# Redesigning a nanobody against a Devosia DUF2147 protein

Our target is a DUF2147 domain-containing protein from Devosia, possibly just one domain of it: MRDSRYDVTLCGDGTQLCAELVWLGNGADNAENLPYLNTLLIDHAQQTRPNQWKGDLHIYGQTAAGTITQVSADQITLKGCVAFVICKSYQMYRYVE

Our starting binder is a 120-residue nanobody: EVQLAESGGGLVEPGGSLRLSCAASGRISGLYAMGWGRQAPGKQRELVATIISGGRTIYVDSVKGRFTISRDNAKNTVYLQMNSLKPEDTAVYYCNAIRDGFLNFLKLSWGQGTQVTVSS

The two are predicted to dock like this:
Amino acid sequence: MRDSRYDVTLCGDGTQLCAELVWLGNGADNAENLPYLNTLLIDHAQQTRPNQWKGDLHIYGQTAAGTITQVSADQITLKGCVAFVICKSYQMYRYVE
Amino acid sequence: EVQLAESGGGLVEPGGSLRLSCAASGRISGLYAMGWGRQAPGKQRELVATIISGGRTIYVDSVKGRFTISRDNAKNTVYLQMNSLKPEDTAVYYCNAIRDGFLNFLKLSWGQGTQVTVSS
Repeated sequence: MRDSRYDVTLCGDGTQLCAELVWLGNGADNAENLPYLNTLLIDHAQQTRPNQWKGDLHIYGQTAAGTITQVSADQITLKGCVAFVICKSYQMYRYVE
Repeated sequence: EVQLAESGGGLVEPGGSLRLSCAASGRISGLYAMGWGRQAPGKQRELVATIISGGRTIYVDSVKGRFTISRDNAKNTVYLQMNSLKPEDTAVYYCNAIRDGFLNFLKLSWGQGTQVTVSS
């Protein structure tokens, strides 16, 4: 069941990565999340390897340290860290209608 | 929103002990971790101790062996037992809670803080 969709693109000089929250559904379209709809959650993350970017993740009024890794053409892993060293990884898949 | 209520701060002599408590209430479903940070005047807030939902604990090196974090899951309360206190432990201690937000991103909340002063 999908709750959100993100538009993940190369931006800036063509090597940086941006991610925009573009859709909320299945209960995720709620007061906690709606303020972030159509905003950049990741804004110009810097490329550190051919398949990896690092930058800030902006959601819930906070800035978390983010690492984005493209593991295949259809899958990325986002690792987000809050409270300095408390981290969780998220798997994100290419959306197909 | 998560509400955090800290207590137990105070003035103590070097070598003494304090026990901090923090009760979480409100939006507490999906709690991932609870813990403590501290901020001395003119310094940035730093990690002290965290206990993760599975029971794993993390401490900053300067408090290892002296501080112990624990949790009462029935009460959604965490405790920080602080032993062998030193003047450099003087700070405002802030409870924090980390929960999964609805989109599964971690959401961090901080309490109001409780003052701990270690001086002779």

Residues are numbered sequentially along each chain, without an antibody numbering scheme. Every structure and outcome here is a computed prediction, untested at the bench.

Let's look at the site. On the target, Tyr6, Leu57, Ile59, Leu78 and Tyr90 form a hydrophobic patch, where the binder's CDR3 places Phe105. A second greasy stretch, from target Val82 to Ile86, meets all three CDRs and the framework. The target's Glu32 and Lys88 offer salt bridges, while its Tyr60 and Gln62 hydrogen-bond to the CDR3 backbone.

We compare each design with the incumbent, the best so far, beginning with the starting nanobody.

## 1. Tyr32Phe + Leu108Thr

Tyr32Phe + Leu108Thr leaves computed binding about level. In CDR1, Phe32 still rests on target Ile86, but without a hydroxyl it loses the hydrogen bond to the backbone of target Cys87. In CDR3, Thr108 adds a side-chain hydrogen bond to target Gln62. The two effects may cancel, and we keep the starting design.

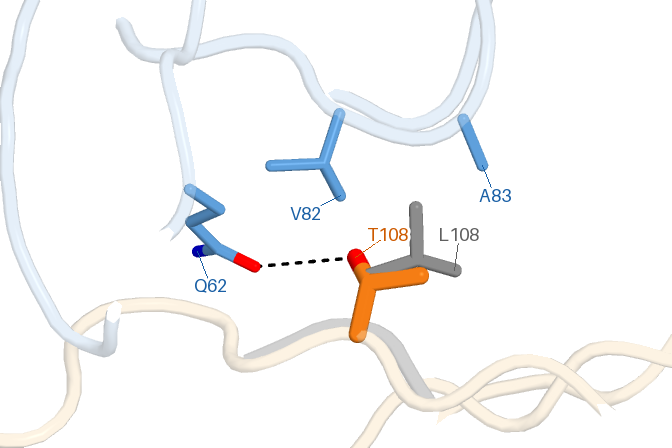
Leu108Thr beside target Gln62, Val82 and Ala83, with the old side chain gray, the new one orange and target residues blue. Here and below, any dashes link polar atoms that lie close in one sampled model; a bond that most other predictions lack is treated as absent in the text.

## 2. Ile98Val + Leu108Asp

With Ile98Val + Leu108Asp, the prediction is essentially unchanged. The shorter Val98 in CDR3 still reaches target Val82 and Ile86. Asp108 picks up Val82 and a hydrogen bond to the target backbone at Ala83, but the binder's Tyr32 and Leu103 each lose a hydrogen bond. The incumbent stays.

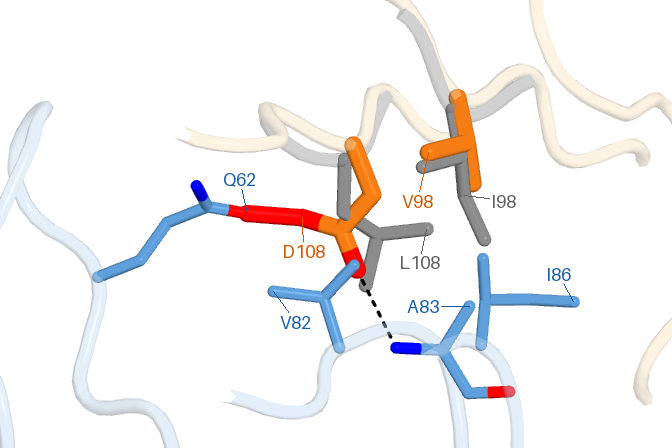
Ile98Val and Leu108Asp with target Gln62, Val82, Ala83 and Ile86.

## 3. Thr50Ile + Leu106Gln

Thr50Ile + Leu106Gln gives a predicted loss. In CDR2, Ile50 touches target Ile86 just as threonine did. The bigger change is in CDR3, where Leu106 lies against target Val82, Ile86, Cys87 and Lys88. Glutamine keeps only Val82 and Lys88 and loses the backbone hydrogen bond to target Tyr90. A polar amide probably suits this greasy spot poorly.

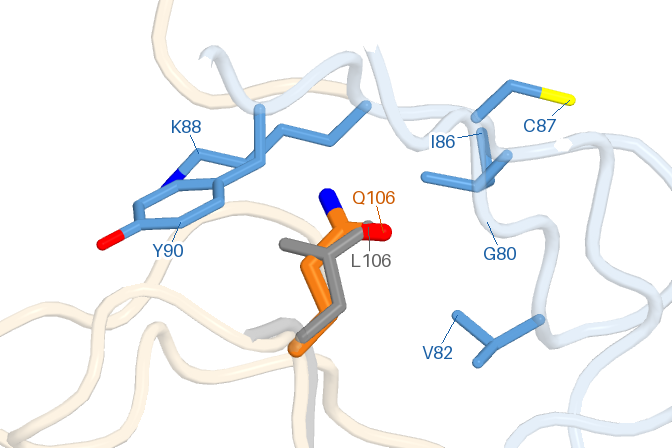
Leu106Gln among target Val82, Ile86, Cys87, Lys88 and Tyr90.

## 4. Asp100Ser + Gly101Asn

Computed binding falls sharply with Asp100Ser + Gly101Asn. In the incumbent's CDR3, Asp100 pairs with target Lys88, and Gly101 only grazes target Glu32 and Tyr60. The mutant cannot be placed reliably on the target, so we have no new contacts to read. Serine cannot make that salt bridge, and asparagine may restrict the loop; either could be responsible.

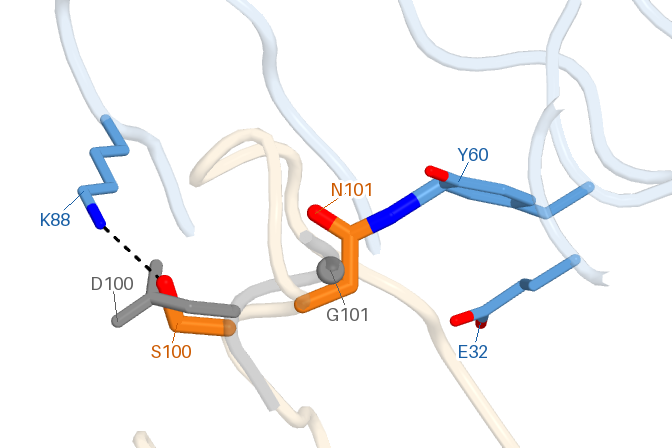
Asp100Ser and Gly101Asn with target Glu32, Tyr60 and Lys88.

## 5. Ile52Tyr + Leu108Asn

Ile52Tyr + Leu108Asn brings a predicted gain. Ile52 in CDR2 has no lasting contact, whereas the longer tyrosine reaches target Ile86. Asn108 keeps the backbone hydrogen bond to target Gln62 and adds contact with Val82. The binder's framework residues Arg45 and Trp110 also settle against target Phe84, although its Leu106 lets go of Ile86.

Wider coverage of the greasy stretch may explain the gain, but we cannot divide the credit. Both mutations go into the new incumbent.

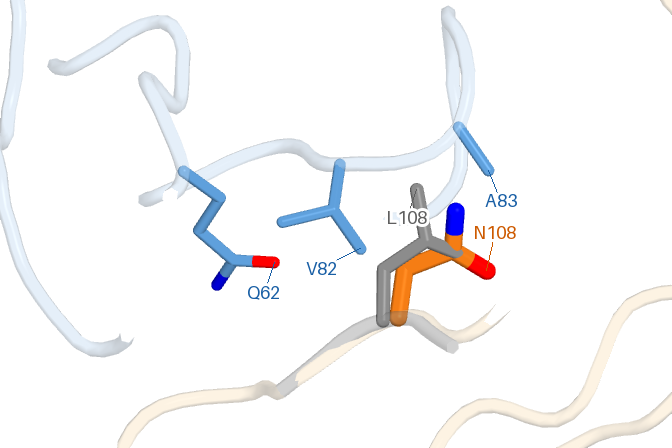
Leu108Asn next to target Gln62, Val82 and Ala83.

## 6. Tyr32Ser + Phe102Gly

Tyr32Ser + Phe102Gly makes little predicted difference. Ser32 gives up both target Ile86 and the hydrogen bond to Cys87. In CDR3, Gly102 loses the ring's contacts with target Gly27 and Ala28, yet keeps its backbone hydrogen bonds to Glu32 and Tyr60. Two aromatic rings are gone at no clear net cost, perhaps because binder Leu47 and Leu106 pick up packing. We retain the incumbent.

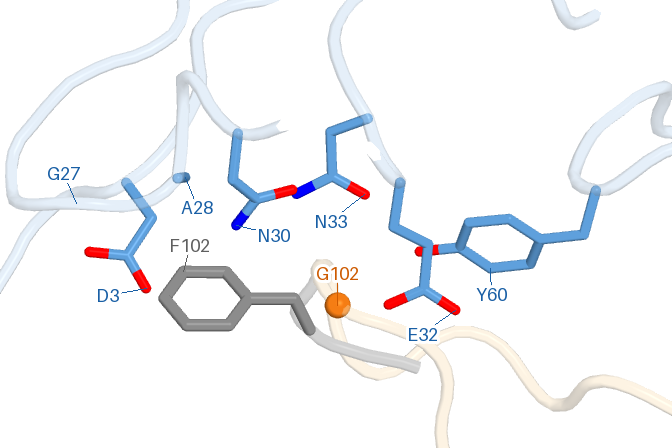
Phe102Gly near target Gly27, Ala28, Glu32 and Tyr60.

## 7. Asp100Glu + Asn104Gly

Computed binding goes up with Asp100Glu + Asn104Gly. Glu100 preserves the salt bridge to target Lys88 on a longer arm. Asn104 makes a backbone hydrogen bond to that lysine, and Gly104 bonds to both it and target Tyr90. Glycine's flexibility may help CDR3 fit along this strand, though binder residues 102 and 103 lose their bonds to target Tyr60. We carry both mutations forward.

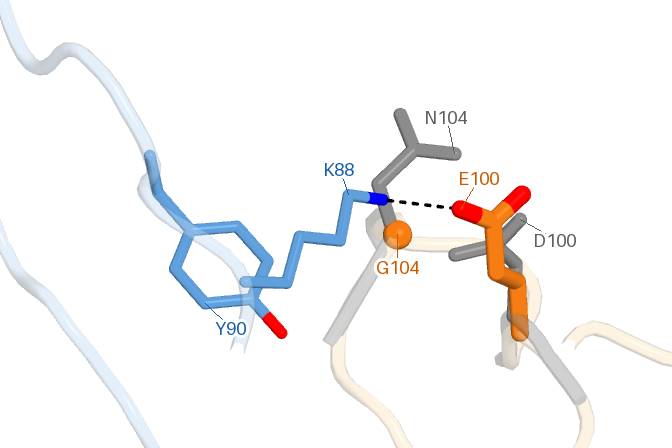
Asp100Glu and Asn104Gly alongside target Lys88 and Tyr90.

## 8. Thr50Leu + Asn108Tyr

For Thr50Leu + Asn108Tyr, the predicted loss is large. Leu50 still touches target Ile86, and Tyr108 keeps asparagine's contacts while leaning on target Gln62. Nearby, however, binder Tyr32 loses its bond to target Cys87, and binder Ile98 leaves target Val82. The added bulk at one or both positions may be displacing these neighbors.

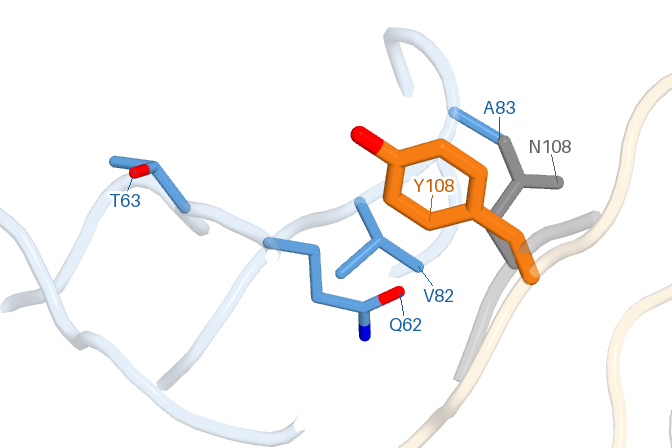
Asn108Tyr with target Gln62, Thr63, Val82 and Ala83.

## 9. Ala33Gly + Leu103Tyr

Ala33Gly + Leu103Tyr sends computed binding steeply down. Glycine removes the light touch that Ala33 in CDR1 has on target Ile86. In CDR3, Leu103 nestles against target Ser4, Leu24 and Asn33, while tyrosine merely skims Asp3, Ser4, Tyr6 and Tyr90. The ring seems a poor fit for leucine's niche, though the glycine may contribute too.

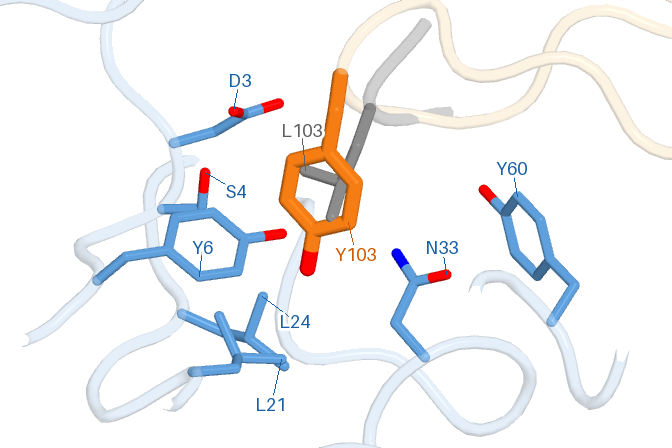
Leu103Tyr among target Asp3, Ser4, Tyr6, Leu24 and Asn33.

## 10. Phe102Ser + Asn108Thr

Phe102Ser + Asn108Thr is a predicted tie. Ser102 trades packing on target Gly27 and Ala28 for hydrogen bonds to Asn30, Glu32 and Asn33, a natural match for this polar loop, and restores the backbone bond to Tyr60. Meanwhile Thr108 loses target Val82, and binder Gly104 loses its bond to target Tyr90. The changes may offset each other, and the incumbent stands.

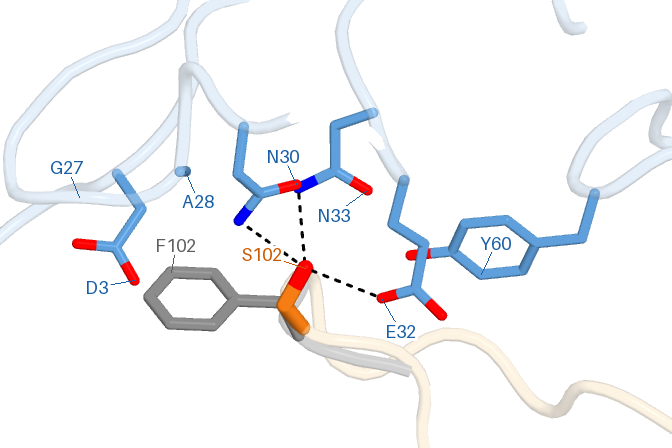
Phe102Ser beside target Asn30, Glu32, Asn33 and Tyr60.

## 11. Phe102Ile + Lys107Leu

Phe102Ile + Lys107Leu lowers computed binding. Ile102 keeps only target Ala28, losing Gly27 and the backbone hydrogen bond to Glu32. Leu107 in CDR3 lies on target Tyr60 as lysine does, but removes a positive charge that, in the starting design, pairs with target Glu32. Both mutations could weaken the hold on that acidic residue.

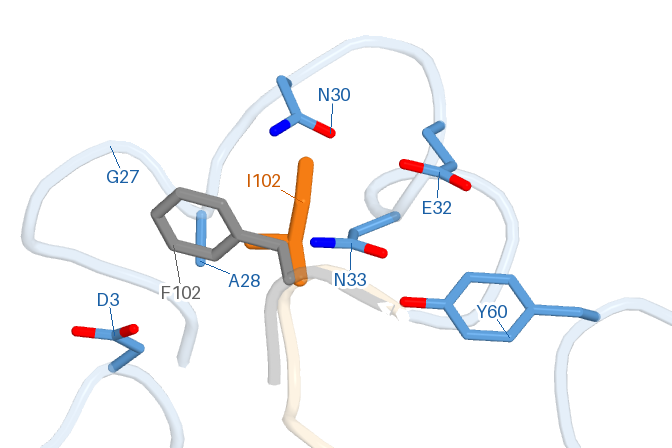
Phe102Ile near target Gly27, Ala28 and Glu32.

## 12. Gly101Asn + Leu103Ile

We get a predicted loss from Gly101Asn + Leu103Ile. Asn101 gains packing and a hydrogen bond with target Tyr60, but its neighbor Phe102 loses the backbone bond to target Glu32. Ile103 retains only target Asn33, giving up Ser4 and Leu24. Isoleucine is as greasy as leucine but branches closer to the backbone, so shape may be what matters here.

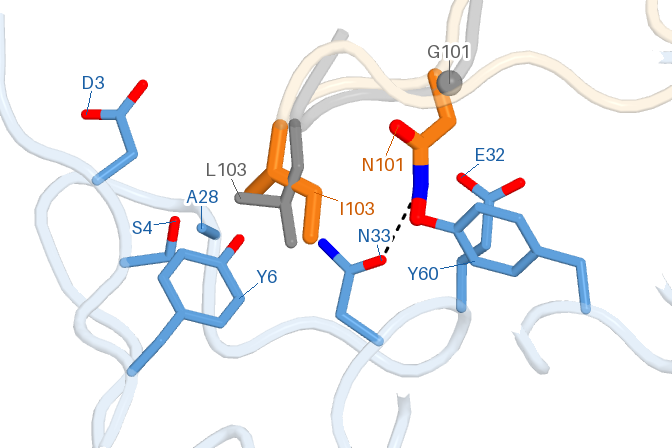
Gly101Asn and Leu103Ile with target Ser4, Glu32, Asn33 and Tyr60.

## 13. Ala33Leu + Gly101Ser

Computed binding goes down with Ala33Leu + Gly101Ser. Both new side chains add contacts: Leu33 meets target Ile86, and Ser101 touches and hydrogen-bonds to target Tyr60. But binder Tyr32 loses target Ile86 and Cys87, and binder Leu47 loses target Phe84. Leucine may be crowding its neighbors, or the loop may need glycine at 101. New contacts can come at the expense of existing ones.

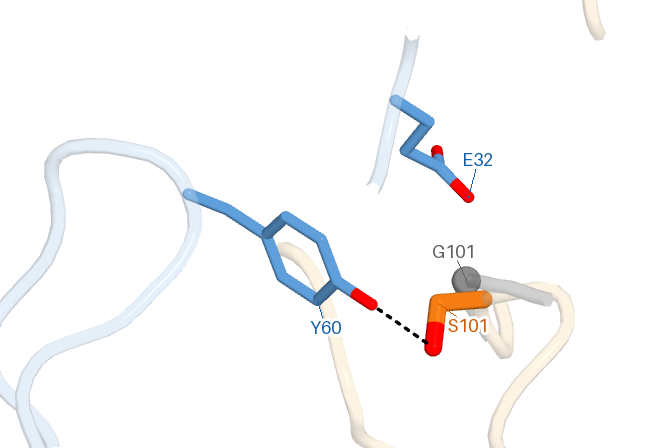
Gly101Ser next to target Glu32 and Tyr60.

## 14. Leu106Glu + Asn108Leu

Leu106Glu + Asn108Leu produces a large predicted loss. Glu106 keeps its backbone hydrogen bonds but loses target Cys87, and it forms no salt bridge with target Lys88 despite touching it. An unpaired charge in hydrophobic surroundings is probably costly. Returning to Leu108 also gives up target Val82, and binder Tyr32 comes away from target Ile86 and Cys87.

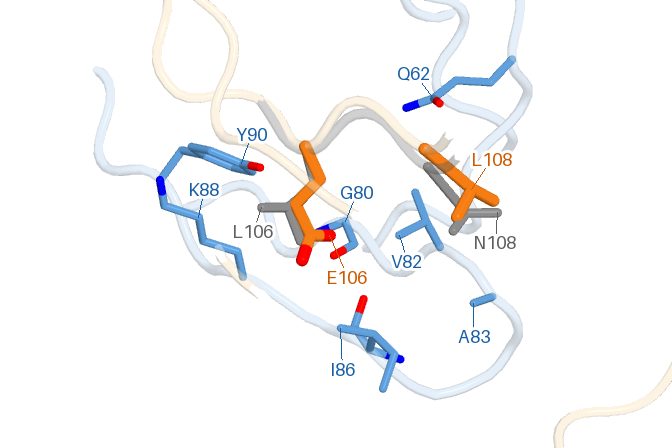
Leu106Glu and Asn108Leu with target Gln62, Val82, Ile86, Lys88 and Tyr90.

## 15. Phe102Val + Leu106Gln

With Phe102Val + Leu106Gln, computed binding drops a long way. Val102, like isoleucine before it, keeps target Ala28 but loses Gly27 and the bond to Glu32. Gln106 finds hydrogen bonds to the target backbone at Gly80 and Ile86, yet loses Cys87, and binder Tyr32 again disengages. Even with partners for its amide, glutamine appears a poor substitute for leucine, though valine may share the blame.

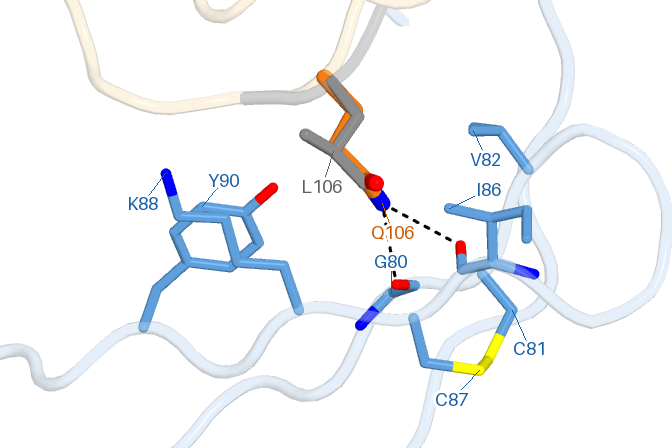
Leu106Gln among target Gly80, Val82, Ile86, Cys87, Lys88 and Tyr90.

## 16. Ala33Tyr + Phe105Val

Ala33Tyr + Phe105Val comes out as a large predicted loss. No dependable bound arrangement emerges, so we can reason only from the incumbent. There, Phe105 sits against target Tyr6, Leu57, Ile59 and Tyr90, a patch that valine is probably too small to fill. Tyrosine at 33 may also be too large for the space beside target Ile86.

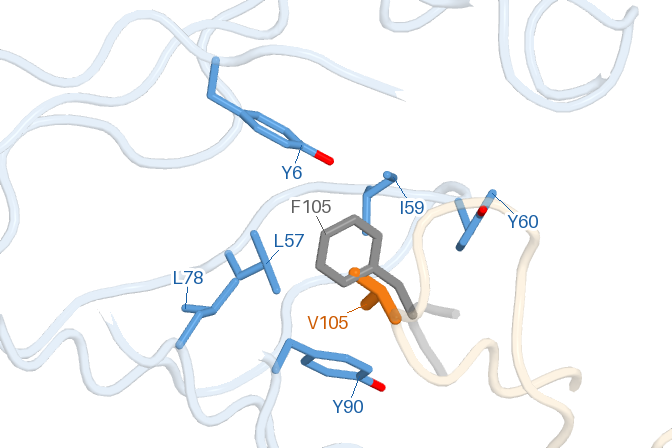
Phe105Val with target Tyr6, Leu57, Ile59, Leu78 and Tyr90.

## 17. Ile98Thr + Phe102Ser

Ile98Thr + Phe102Ser yields a predicted gain. Ser102 again hydrogen-bonds to target Asn30, Glu32 and Asn33, and through its backbone to Glu32 and Tyr60. The smaller Thr98 releases target Val82 but keeps Ile86. Around it, binder Ala33 closes onto Ile86, while binder Leu47 touches target Val85 and binder Tyr52 bonds to that valine's backbone.

Serine only tied when paired with Asn108Thr, so the gain may depend on Thr98, on retaining Asn108, or on both. This design becomes the incumbent.

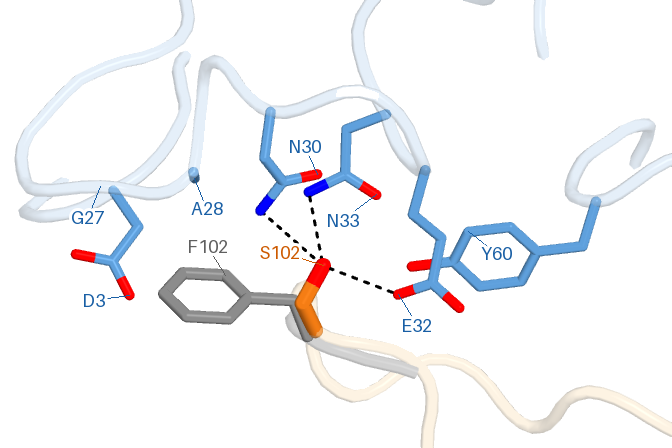
Phe102Ser with target Ala28, Asn30, Glu32, Asn33 and Tyr60.

## 18. Ser102Tyr + Phe105Trp

Ser102Tyr + Phe105Trp takes computed binding down. Tyr102 covers target Gly27 and Ala28 and bonds to the backbone of Asn26, but gives up serine's side-chain hydrogen bonds and the backbone bond to Tyr60. Trp105 adds target Leu57 and Leu78, plus a hydrogen bond to Tyr6. Either the lost polar network outweighs these additions, or the larger rings fit less well than their contacts suggest.

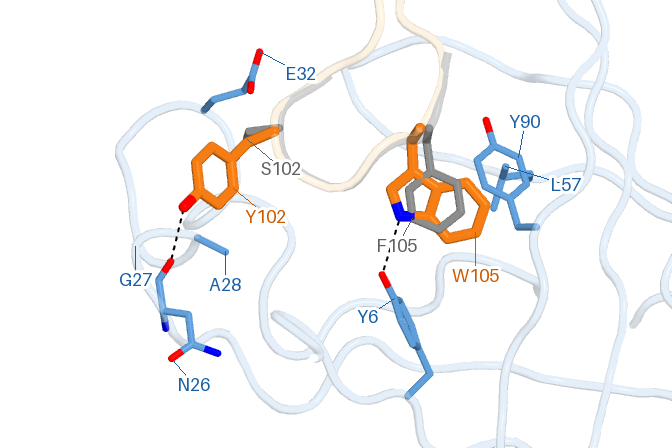
Ser102Tyr and Phe105Trp with target Tyr6, Asn26, Gly27, Ala28, Glu32, Leu57 and Tyr90.

## 19. Ser102Ala + Asn108Ile

The prediction for Ser102Ala + Asn108Ile is a loss. Ala102 keeps its backbone hydrogen bonds but has no hydroxyl for target Asn30, Glu32 and Asn33. Ile108 makes the same contacts as asparagine, while binder Arg45 and Leu47 slip off target Phe84. The missing hydroxyl is a plausible cause, but we cannot separate it from that framework shift.

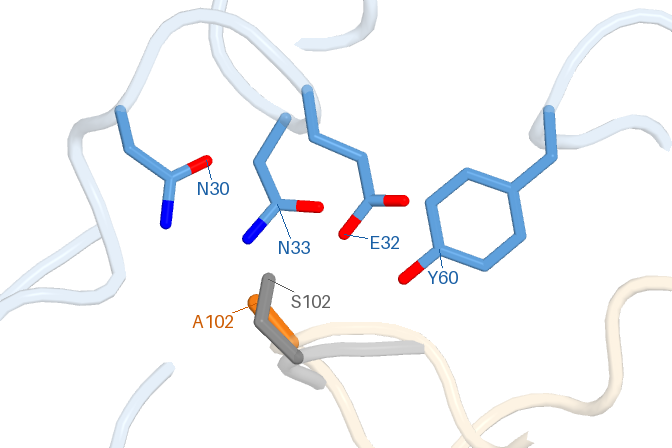
Ser102Ala beside target Asn30, Glu32, Asn33 and Tyr60.

## What the predictions favor

The best design overall is design 17, carrying Ile52Tyr + Ile98Thr + Asp100Glu + Phe102Ser + Asn104Gly + Leu108Asn. It shows a large predicted gain over the start, with a confidently modelled interface.

Here is its sequence: EVQLAESGGGLVEPGGSLRLSCAASGRISGLYAMGWGRQAPGKQRELVATIYSGGRTIYVDSVKGRFTISRDNAKNTVYLQMNSLKPEDTAVYYCNATREGSLGFLKNSWGQGTQVTVSS

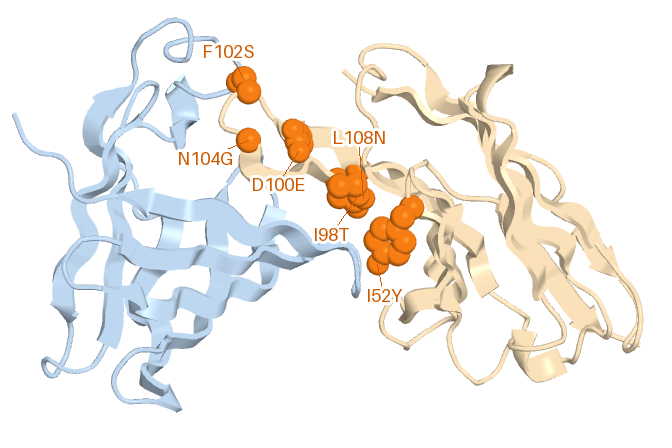
The final complex, with the target pale blue, the binder pale orange and side chains that differ from the start as orange spheres.

So what does this target want? Our mutations all came in pairs, which makes each preference an inference. The predictions favor a hydrophobic core in CDR3: Leu103 against target Leu24 and Asn33, Phe105 against Tyr6, Ile59 and Tyr90, and Leu106 against Val82, Ile86 and Cys87. Every design that alters one of these three binder residues loses computed binding.

Around that core, they favor an acid at binder position 100 for target Lys88, and a small hydroxyl at 102 for the target's Asn30, Glu32 and Asn33. Binder Arg27, Arg99 and Lys107 supply positive charge for Glu32, although the binder's Glu1 remains unfavorably close to it. Glycines at 101 and 104 appear to suit the loop, and a compact polar residue at 108 fits beside target Gln62.

Over target Val85 and Ile86, the predictions favor the reach of binder Tyr52, with modest side chains at 33, 50 and 98, while framework Arg45, Leu47 and Trp110 cover target Phe84. What they advise against is polarity or charge at binder position 106, isoleucine or valine at 102, a side chain at 101, and extra bulk at 33, 50 or 108.